A minibinder against a bacterial carboxymuconolactone decarboxylase-like domain-containing protein

We start with a 76-residue minibinder whose three helices sit against a bacterial carboxymuconolactone decarboxylase-like domain-containing protein.

Starting design: SGMTEEEAERKIVEFFLQFYEEDPVDPEEEKKEAKRVYEELKKELEENGASEEILEDLEDAYKYLEIYFDEEIKNQ

Target: MKKKSKLPKPPKTFNDFCARYPDLERAWELINRAGETAGGLDEKTRRLIKLGISVGALREGAIHSGVRKASKMGISRRDIEQVVAMAAGTIGMPATVAAFSWVRDTLNDLKPRR

Folding the sequences together gives this model.
């Protein structure tokens, strides 16, 4: 039997972290806004940079999300895959191939094979 | 037990943050994708013997995202 009697909550671990470090939560929101407005990079360029950072950090979920967003903005499969290729010199081949597989999985889900 | 509680908690947070932190380009499509990923993760956690508490945490996280996307859709 579920015990909640009100609105659903973010994950417990996320909530516990934000409760313990509220200054970090507020700083994180500011960091996100500051990055978006810090310069004149256009939206597609910022999206590709964010994807590259996610690839470098090997954040599988962020990679899936970033690929979906890049594709919806009209960024080509070739250019999205180029972001992964550019990471090899920094994160090494095993990590790069893992990231490539995640990018490919997302792109394949967006264009079902027939 | 094929998965630790800590590993399960990490997967739930990673699922949540995949969808929560960025303005969705297409919130209707993101809502559909969140449902698909939720169902896959739920199945994985169930197959690995996750506790009822863990499964409730995942379900709450998904329902929170559902509300979040419904609000994003209204504001378009």
């Amino acid at each position: 039997m579920k015990k909640k009697s009100k609105l659903p909550k973010p994950p417990k671990t996320f909530n516990d972290f934000c409760a313990r470090y509220p200054d970090l939560e507020r700083a994180w929101e500011l960091i996100n806004r500051a990055g978006e407005t810090a310069g004149g990079l256009d939206e597609k360029t910022r999206r590709l940079i964010k994807l590259g950072i996610s690839v470098g950090a090997l954040r599988e979920g962020a990679i899936h999300s970033g690929v979906r967003k890049a594709s919806k903005m009209g960024i080509s499969r070739r250019d999205i895959e180029q972001v992964v290729a550019m990471a090899a010199g920094t994160i090494g081949m095993p990590a790069t191939v893992a990231a490539f597989s995640w990018v490919r999985d997302t792109l394949n889900d967006l264009k079902p094979r027939r | 037990s094929g998965m630790t509680e800590e590993e399960a908690e990490r997967k739930i947070v990673e699922f949540f943050l995949q969808f929560y932190e960025e303005d969705p380009v297409d919130p209707e499509e993101e809502k559909k994708e969140a449902k698909r990923v939720y169902e896959e993760l739920k199945k994985e956690l169930e197959e690995n013997g996750a506790s009822e508490e863990i499964l409730e945490d995942l379900e709450d996280a998904y329902k929170y995202l559902e509300i979040y996307f419904d609000e994003e859709i209204k504001n378009q």

All the structures and binding effects here, however believable, are computed rather than measured.

The binder's first and third helices lie against a proline-rich stretch of the target, from Pro8 to Phe14. Acidic side chains in the binder's loop and second helix pair with target Arg47, Arg68, Lys69 and Lys72, while binder Arg36 pairs with target Asp109. Each step makes substitutions in the best design so far and is compared with it.

Step 1. The Leu17Asn/Asp60Glu variant is predicted to bind far less tightly than the starting design. Binder Leu17 originally rests on target Phe14, while Asp60 only grazes target Pro8 and Lys9. The variant cannot be placed reliably. A polar amide may be a poor partner for that aromatic ring, but neither substitution is tested alone, and both are dropped.

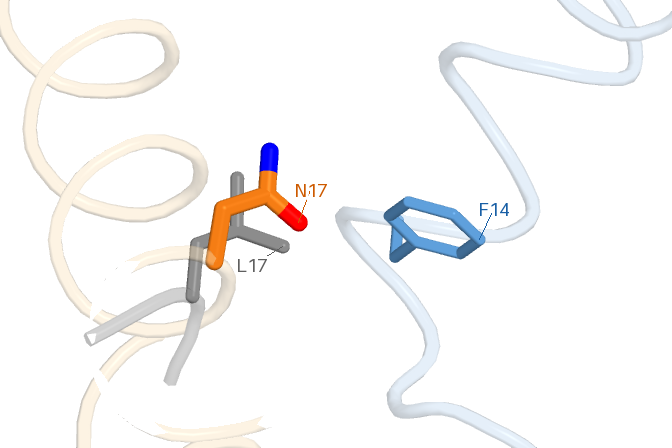
Leu17Asn beside target Phe14, with the old side chain gray, the new one orange and the target's residues blue. In every panel, a dashed line is a polar contact in that particular model; only those that persist from model to model count as bonds in the text.

Step 2. Think of Gln18Glu/Asp60Gly as a predicted upgrade to binding. Binder position 18 trades a hydrogen bond to target Arg68 for a salt bridge, and Gly60 makes a backbone-to-backbone hydrogen bond with target Lys9. An acid suits arginine, and glycine may let the chains lie closer, so either could be responsible. We carry both forward.

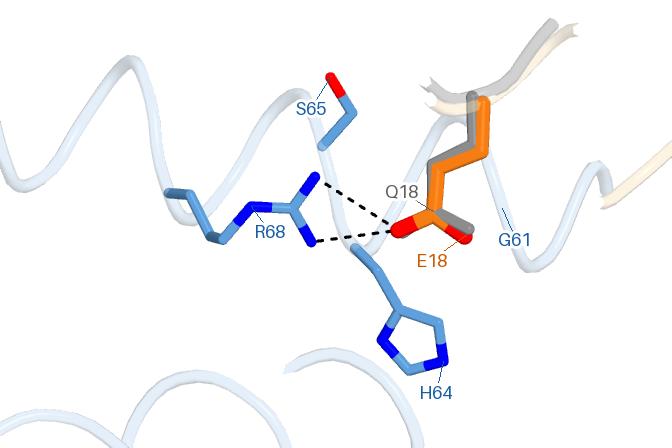
Gln18Glu with target Gly61, His64, Ser65 and Arg68.

Step 3. Phe16Trp is a computed improvement on the best design so far. Both rings lie against target Pro10, Pro11 and Phe14, but the broader indole probably covers this nonpolar patch more fully. Nearby, binder Val13 reaches target Pro11, and binder Glu21 switches its salt bridge from target Lys69 to Arg59. We keep the tryptophan.

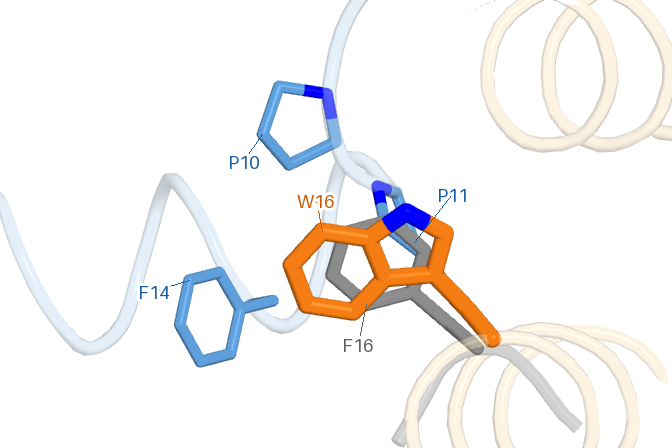
Phe16Trp with target Pro10, Pro11 and Phe14.

Step 4. Predicted binding with Glu22Leu/Glu30Ser worsens sharply. Beforehand, binder Glu22 pairs with target Arg47 and Lys50, and binder Glu30 with target Arg68. Neither replacement can form a salt bridge, which may be why no dependable arrangement emerges. The glutamates stay.

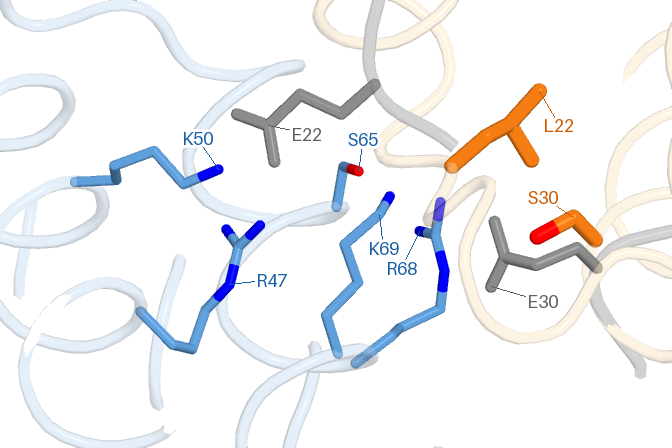
Glu22Leu/Glu30Ser laid onto the earlier design's pose, with target Arg47, Lys50 and Arg68.

Step 5. Phe19His/Glu56Gln greatly weakens modelled affinity. Binder Phe19 had been lying against target Arg68, whereas binder Glu56 hardly reached target Ser5. The variant's placement is uncertain. Losing a phenyl ring against arginine seems the likelier cause, though the pair cannot prove it, and we keep neither.

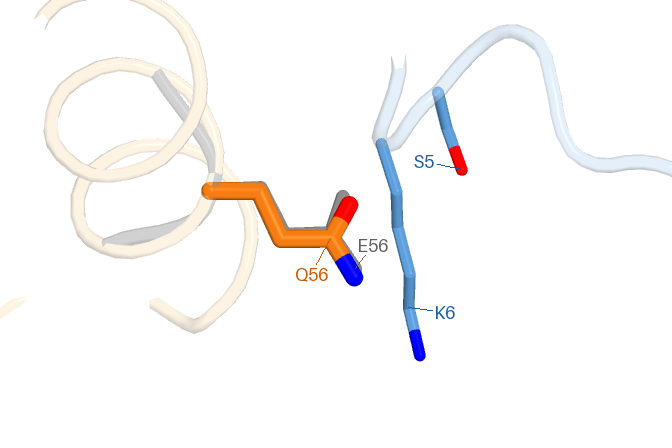
Glu56Gln laid onto the earlier design's pose, with target Ser5 and Lys6.

Step 6. According to the model, Leu17Phe/Glu22Gln likely diminishes binding. Binder Phe17 settles against target Phe14 and Trp28, which leucine only brushes here. But Gln22 gives up the salt bridges to target Arg47 and Lys50 and merely skims target Glu29 and Asn32. The lost charge may outweigh the added packing, and we set the pair aside.

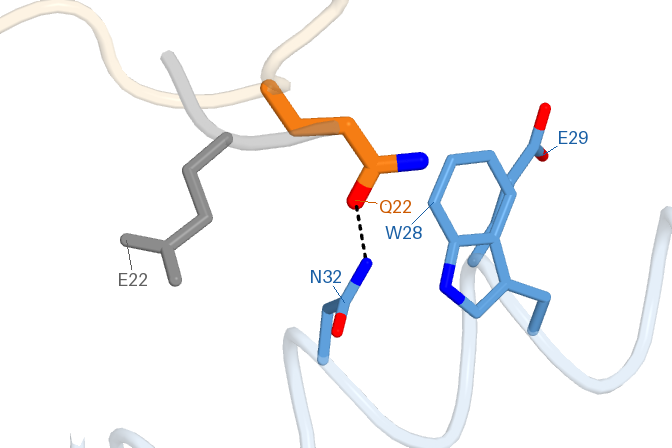
Glu22Gln with target Trp28, Glu29 and Asn32, the old binder laid onto the new pose.

Step 7. The Ala61Ser variant is expected to bind less tightly than the best design so far. Either residue makes a backbone hydrogen bond with target Lys9 and touches target Pro11, so the contacts do not explain the loss. Perhaps a hydroxyl is awkward against the nonpolar proline ring. Alanine stays.

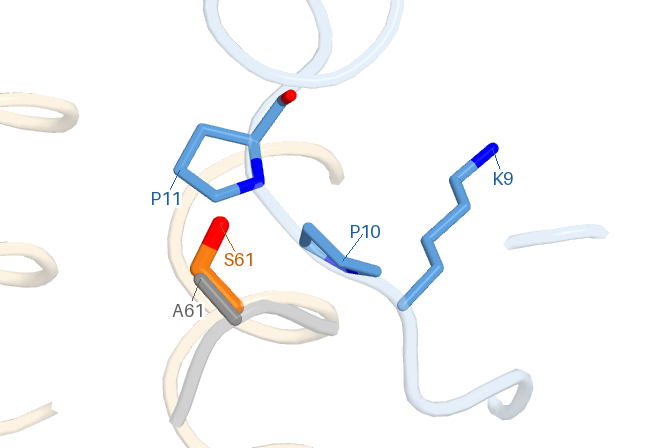
Ala61Ser with target Lys9, Pro10 and Pro11.

Step 8. Val37Arg/Glu56Asp counts as an upgrade to predicted binding. Binder Asp56 rests against target Lys6, where the longer glutamate scarcely met target Ser5. Position 37, previously without a lasting contact, now puts a positive charge near target Arg68. The acid beside a lysine looks the more helpful change, but the two are not separated. Both go forward.

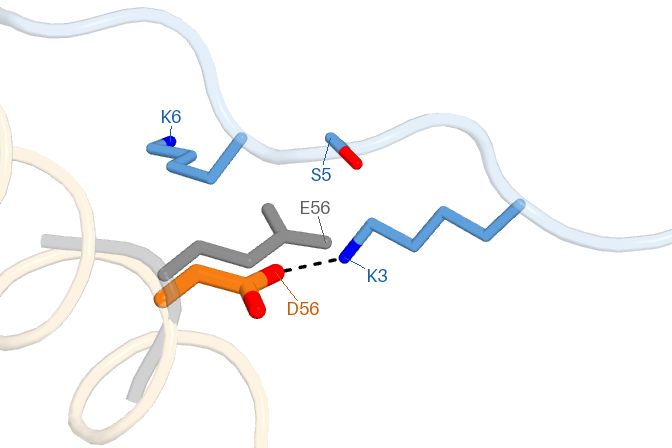
Glu56Asp with target Lys3, Ser5 and Lys6.

Step 9. Trp16Phe/Val25Ile is a large computed regression. The smaller ring still meets target Pro10, Pro11 and Phe14, while Ile25 keeps target Lys69 and Met73 but loses Lys72. Binder Leu17 also leaves target Trp28, and binder Glu21 loses its bridge to target Arg59. The fit appears to loosen in several places, so both are dropped.

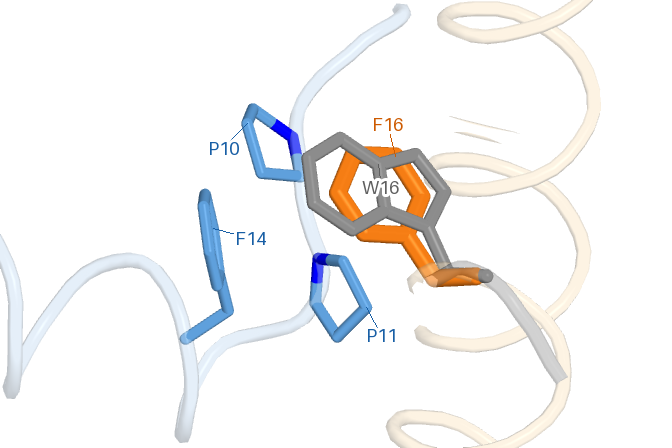
Trp16Phe with target Pro10, Pro11 and Phe14.

Step 10. Modelled binding with Ala61Ser/Glu72Ala worsens. Binder position 72 has no stable contact either way, and Ser61 retains target Lys9 and Pro11. Elsewhere, binder Ile12 loses target Pro11, and binder Leu17 and Tyr20 lose target Trp28. Given step 7, serine alone could account for the decline. Neither is kept.

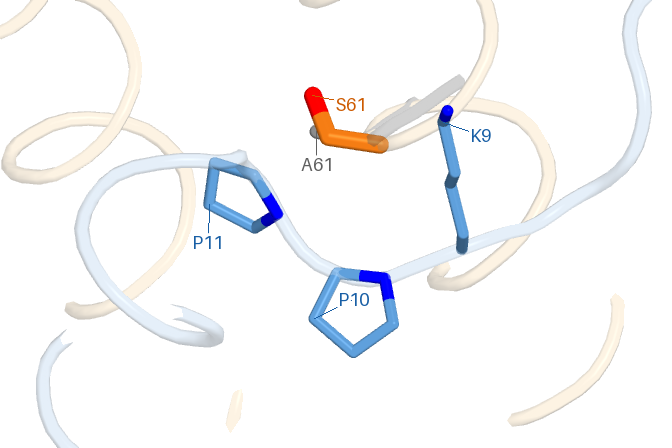
Ala61Ser beside target Lys9, Pro10 and Pro11.

Step 11. Tyr20His/Ala61Val weakens predicted affinity. Binder His20 loses the contact that tyrosine makes with target Trp28. Val61 still touches target Pro11 but gives up the backbone hydrogen bond to target Lys9, perhaps because its branched side chain holds the chains apart. Either loss could matter, and we discard both substitutions.

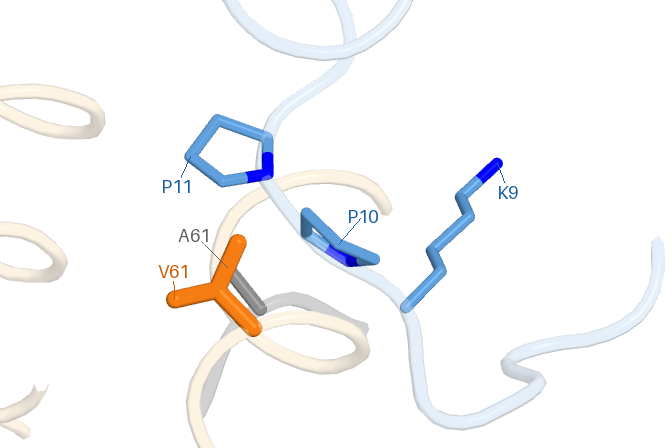
Ala61Val with target Lys9, Pro10 and Pro11.

Step 12. By the model's account, Arg36Pro/Glu52Lys likely diminishes binding a great deal. Proline removes the salt bridge to target Asp109 and may distort the binder's second helix. Position 52, once an acid just brushing target Lys3, becomes a positive charge near target Lys6. Both changes look unfavorable, and neither goes forward.

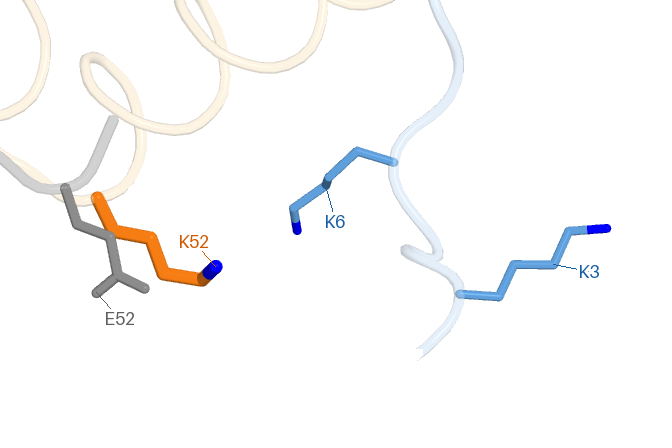
Glu52Lys with target Lys3 and Lys6.

Step 13. The Ile12Trp/Asp57Leu variant is predicted to bind much less tightly. Binder Ile12 had been resting on target Pro11, and binder Asp57 hydrogen bonding to the backbone of target Lys12. Leucine's side chain cannot make that bond, and tryptophan may crowd the proline, but there is no trustworthy structure to check. The originals stay.

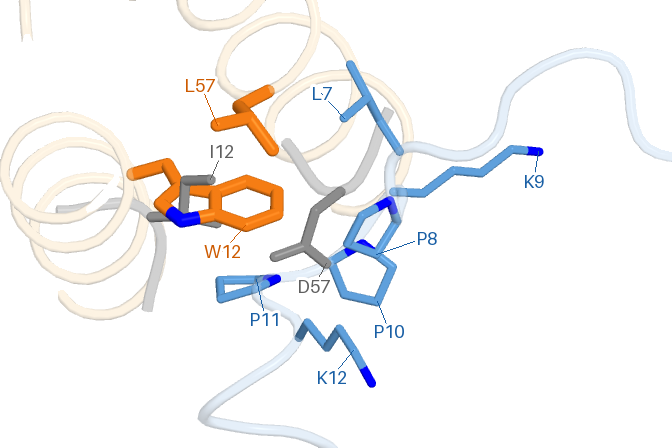
Ile12Trp/Asp57Leu with the target stretch from Leu7 to Lys12.

Step 14. Think of Tyr64Asp as a predicted downgrade. Aspartate still touches target Pro8, Lys9 and Pro10, so the partners alone give no explanation. A small charged group presumably covers prolines less well than an aromatic ring does. We retain tyrosine.

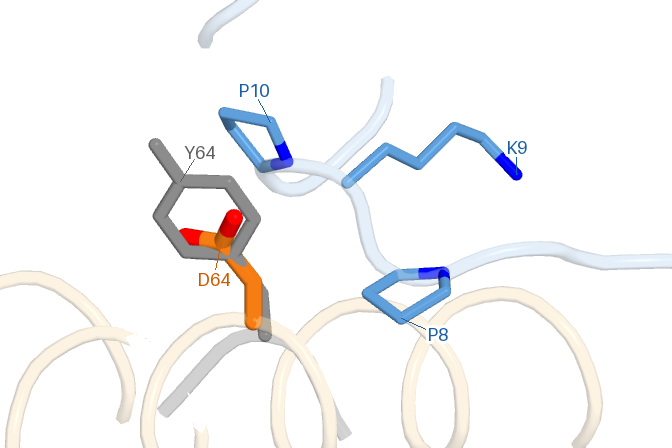
Tyr64Asp with target Pro8, Lys9 and Pro10.

Step 15. Lys63Tyr/Tyr64Ile is a steep computed regression from the best design so far. Binder Tyr63 keeps target Pro8 but loses lysine's hydrogen bond to the backbone of target Lys6, and Ile64 no longer reaches target Pro10. The binder's first helix also loses packing against target Trp28, suggesting that the disturbance spreads. We keep neither.

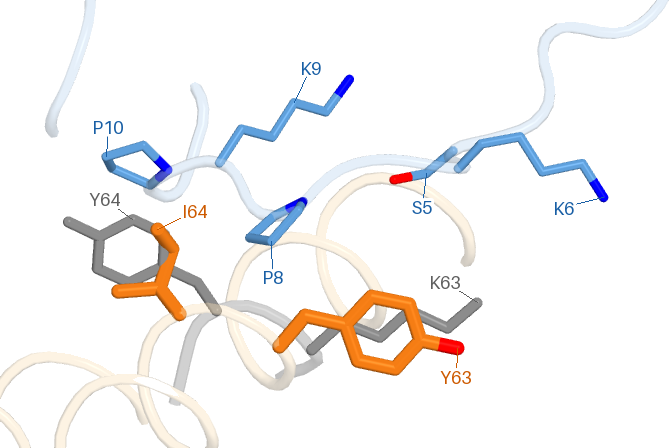
Lys63Tyr/Tyr64Ile with target Lys6, Pro8, Lys9 and Pro10.

Step 16. With Trp16Phe alone, expected binding worsens. The ring keeps target Pro10, Pro11 and Phe14, yet binder Leu17, Glu59 and Gly60 lose their respective contacts with target Trp28, Lys6 and Lys9. This agrees with step 3, and tryptophan stays. The decline is smaller than in step 9, which suggests that Val25Ile adds a cost there.

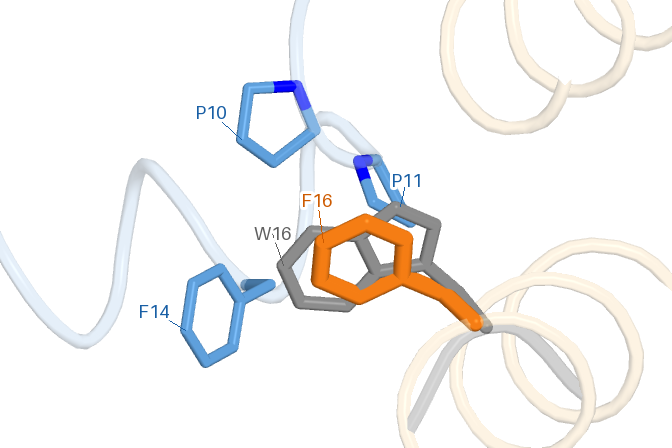
Trp16Phe beside target Pro10, Pro11 and Phe14.

Step 17. Val13Leu/Phe19Glu severely weakens predicted affinity. Binder Leu13 loses target Pro11, and position 19 leaves target Arg68 for a glancing contact with target Ser65. The binder shifts, and its Glu18 loses the bridge to target Arg68. As in step 5, the phenyl ring may be what is missed, although it is never replaced alone. Both are dropped.

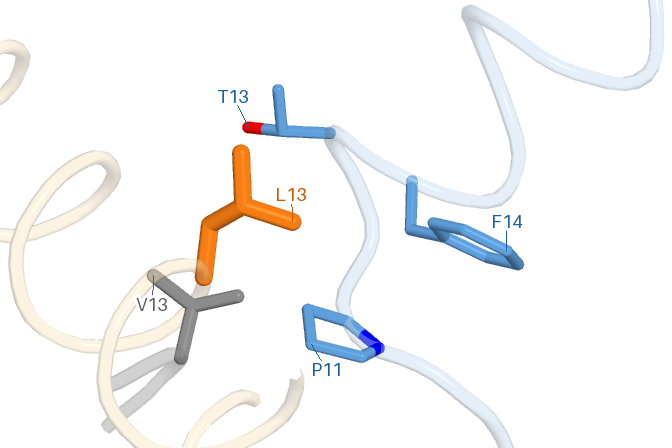
Val13Leu with target Pro11, Thr13 and Phe14.

The best design overall comes from step 8 and carries Phe16Trp/Gln18Glu/Val37Arg/Glu56Asp/Asp60Gly. It is predicted to bind far better than the starting design, with a confidently modelled interface.

Final design: SGMTEEEAERKIVEFWLEFYEEDPVDPEEEKKEAKRRYEELKKELEENGASEEILDDLEGAYKYLEIYFDEEIKNQ

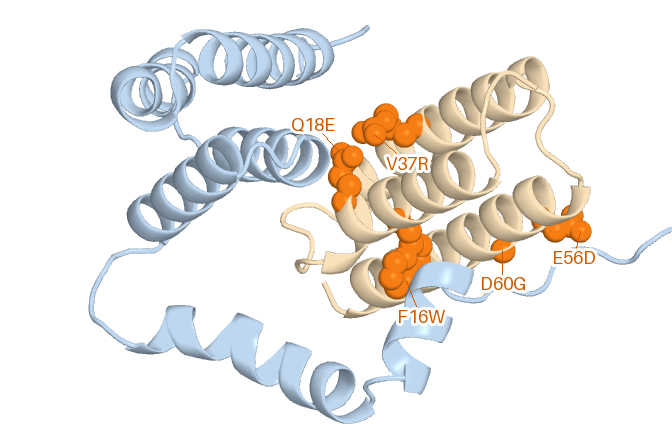
The final complex, with the target pale blue, the binder pale orange and the side chains that differ from the start as orange spheres.

So what does this target want? Along its proline-rich stretch, the predictions favor broad aromatic rings at binder positions 16 and 64, tryptophan and tyrosine respectively, and a small nonpolar alanine at 61. Single substitutions support those three choices. Paired substitutions suggest, less firmly, keeping binder Ile12 and Val13 against target Pro11, a short acid at 56 near target Lys6, and binder Asp57, Gly60 and Lys63 for hydrogen bonds to the target's backbone.

Facing the target's basic helices, the predictions favor glutamates at binder positions 18, 22 and 30, along with Phe19 against target Arg68 and Val25 against target Lys72. They also favor binder Leu17 and Tyr20 against the target's aromatic rings, and binder Arg36 opposite target Asp109, all on the evidence of paired changes. What they discourage is removing the salt bridges, shrinking the rings that cover the prolines, enlarging binder Ala61, or putting proline into the binder's second helix.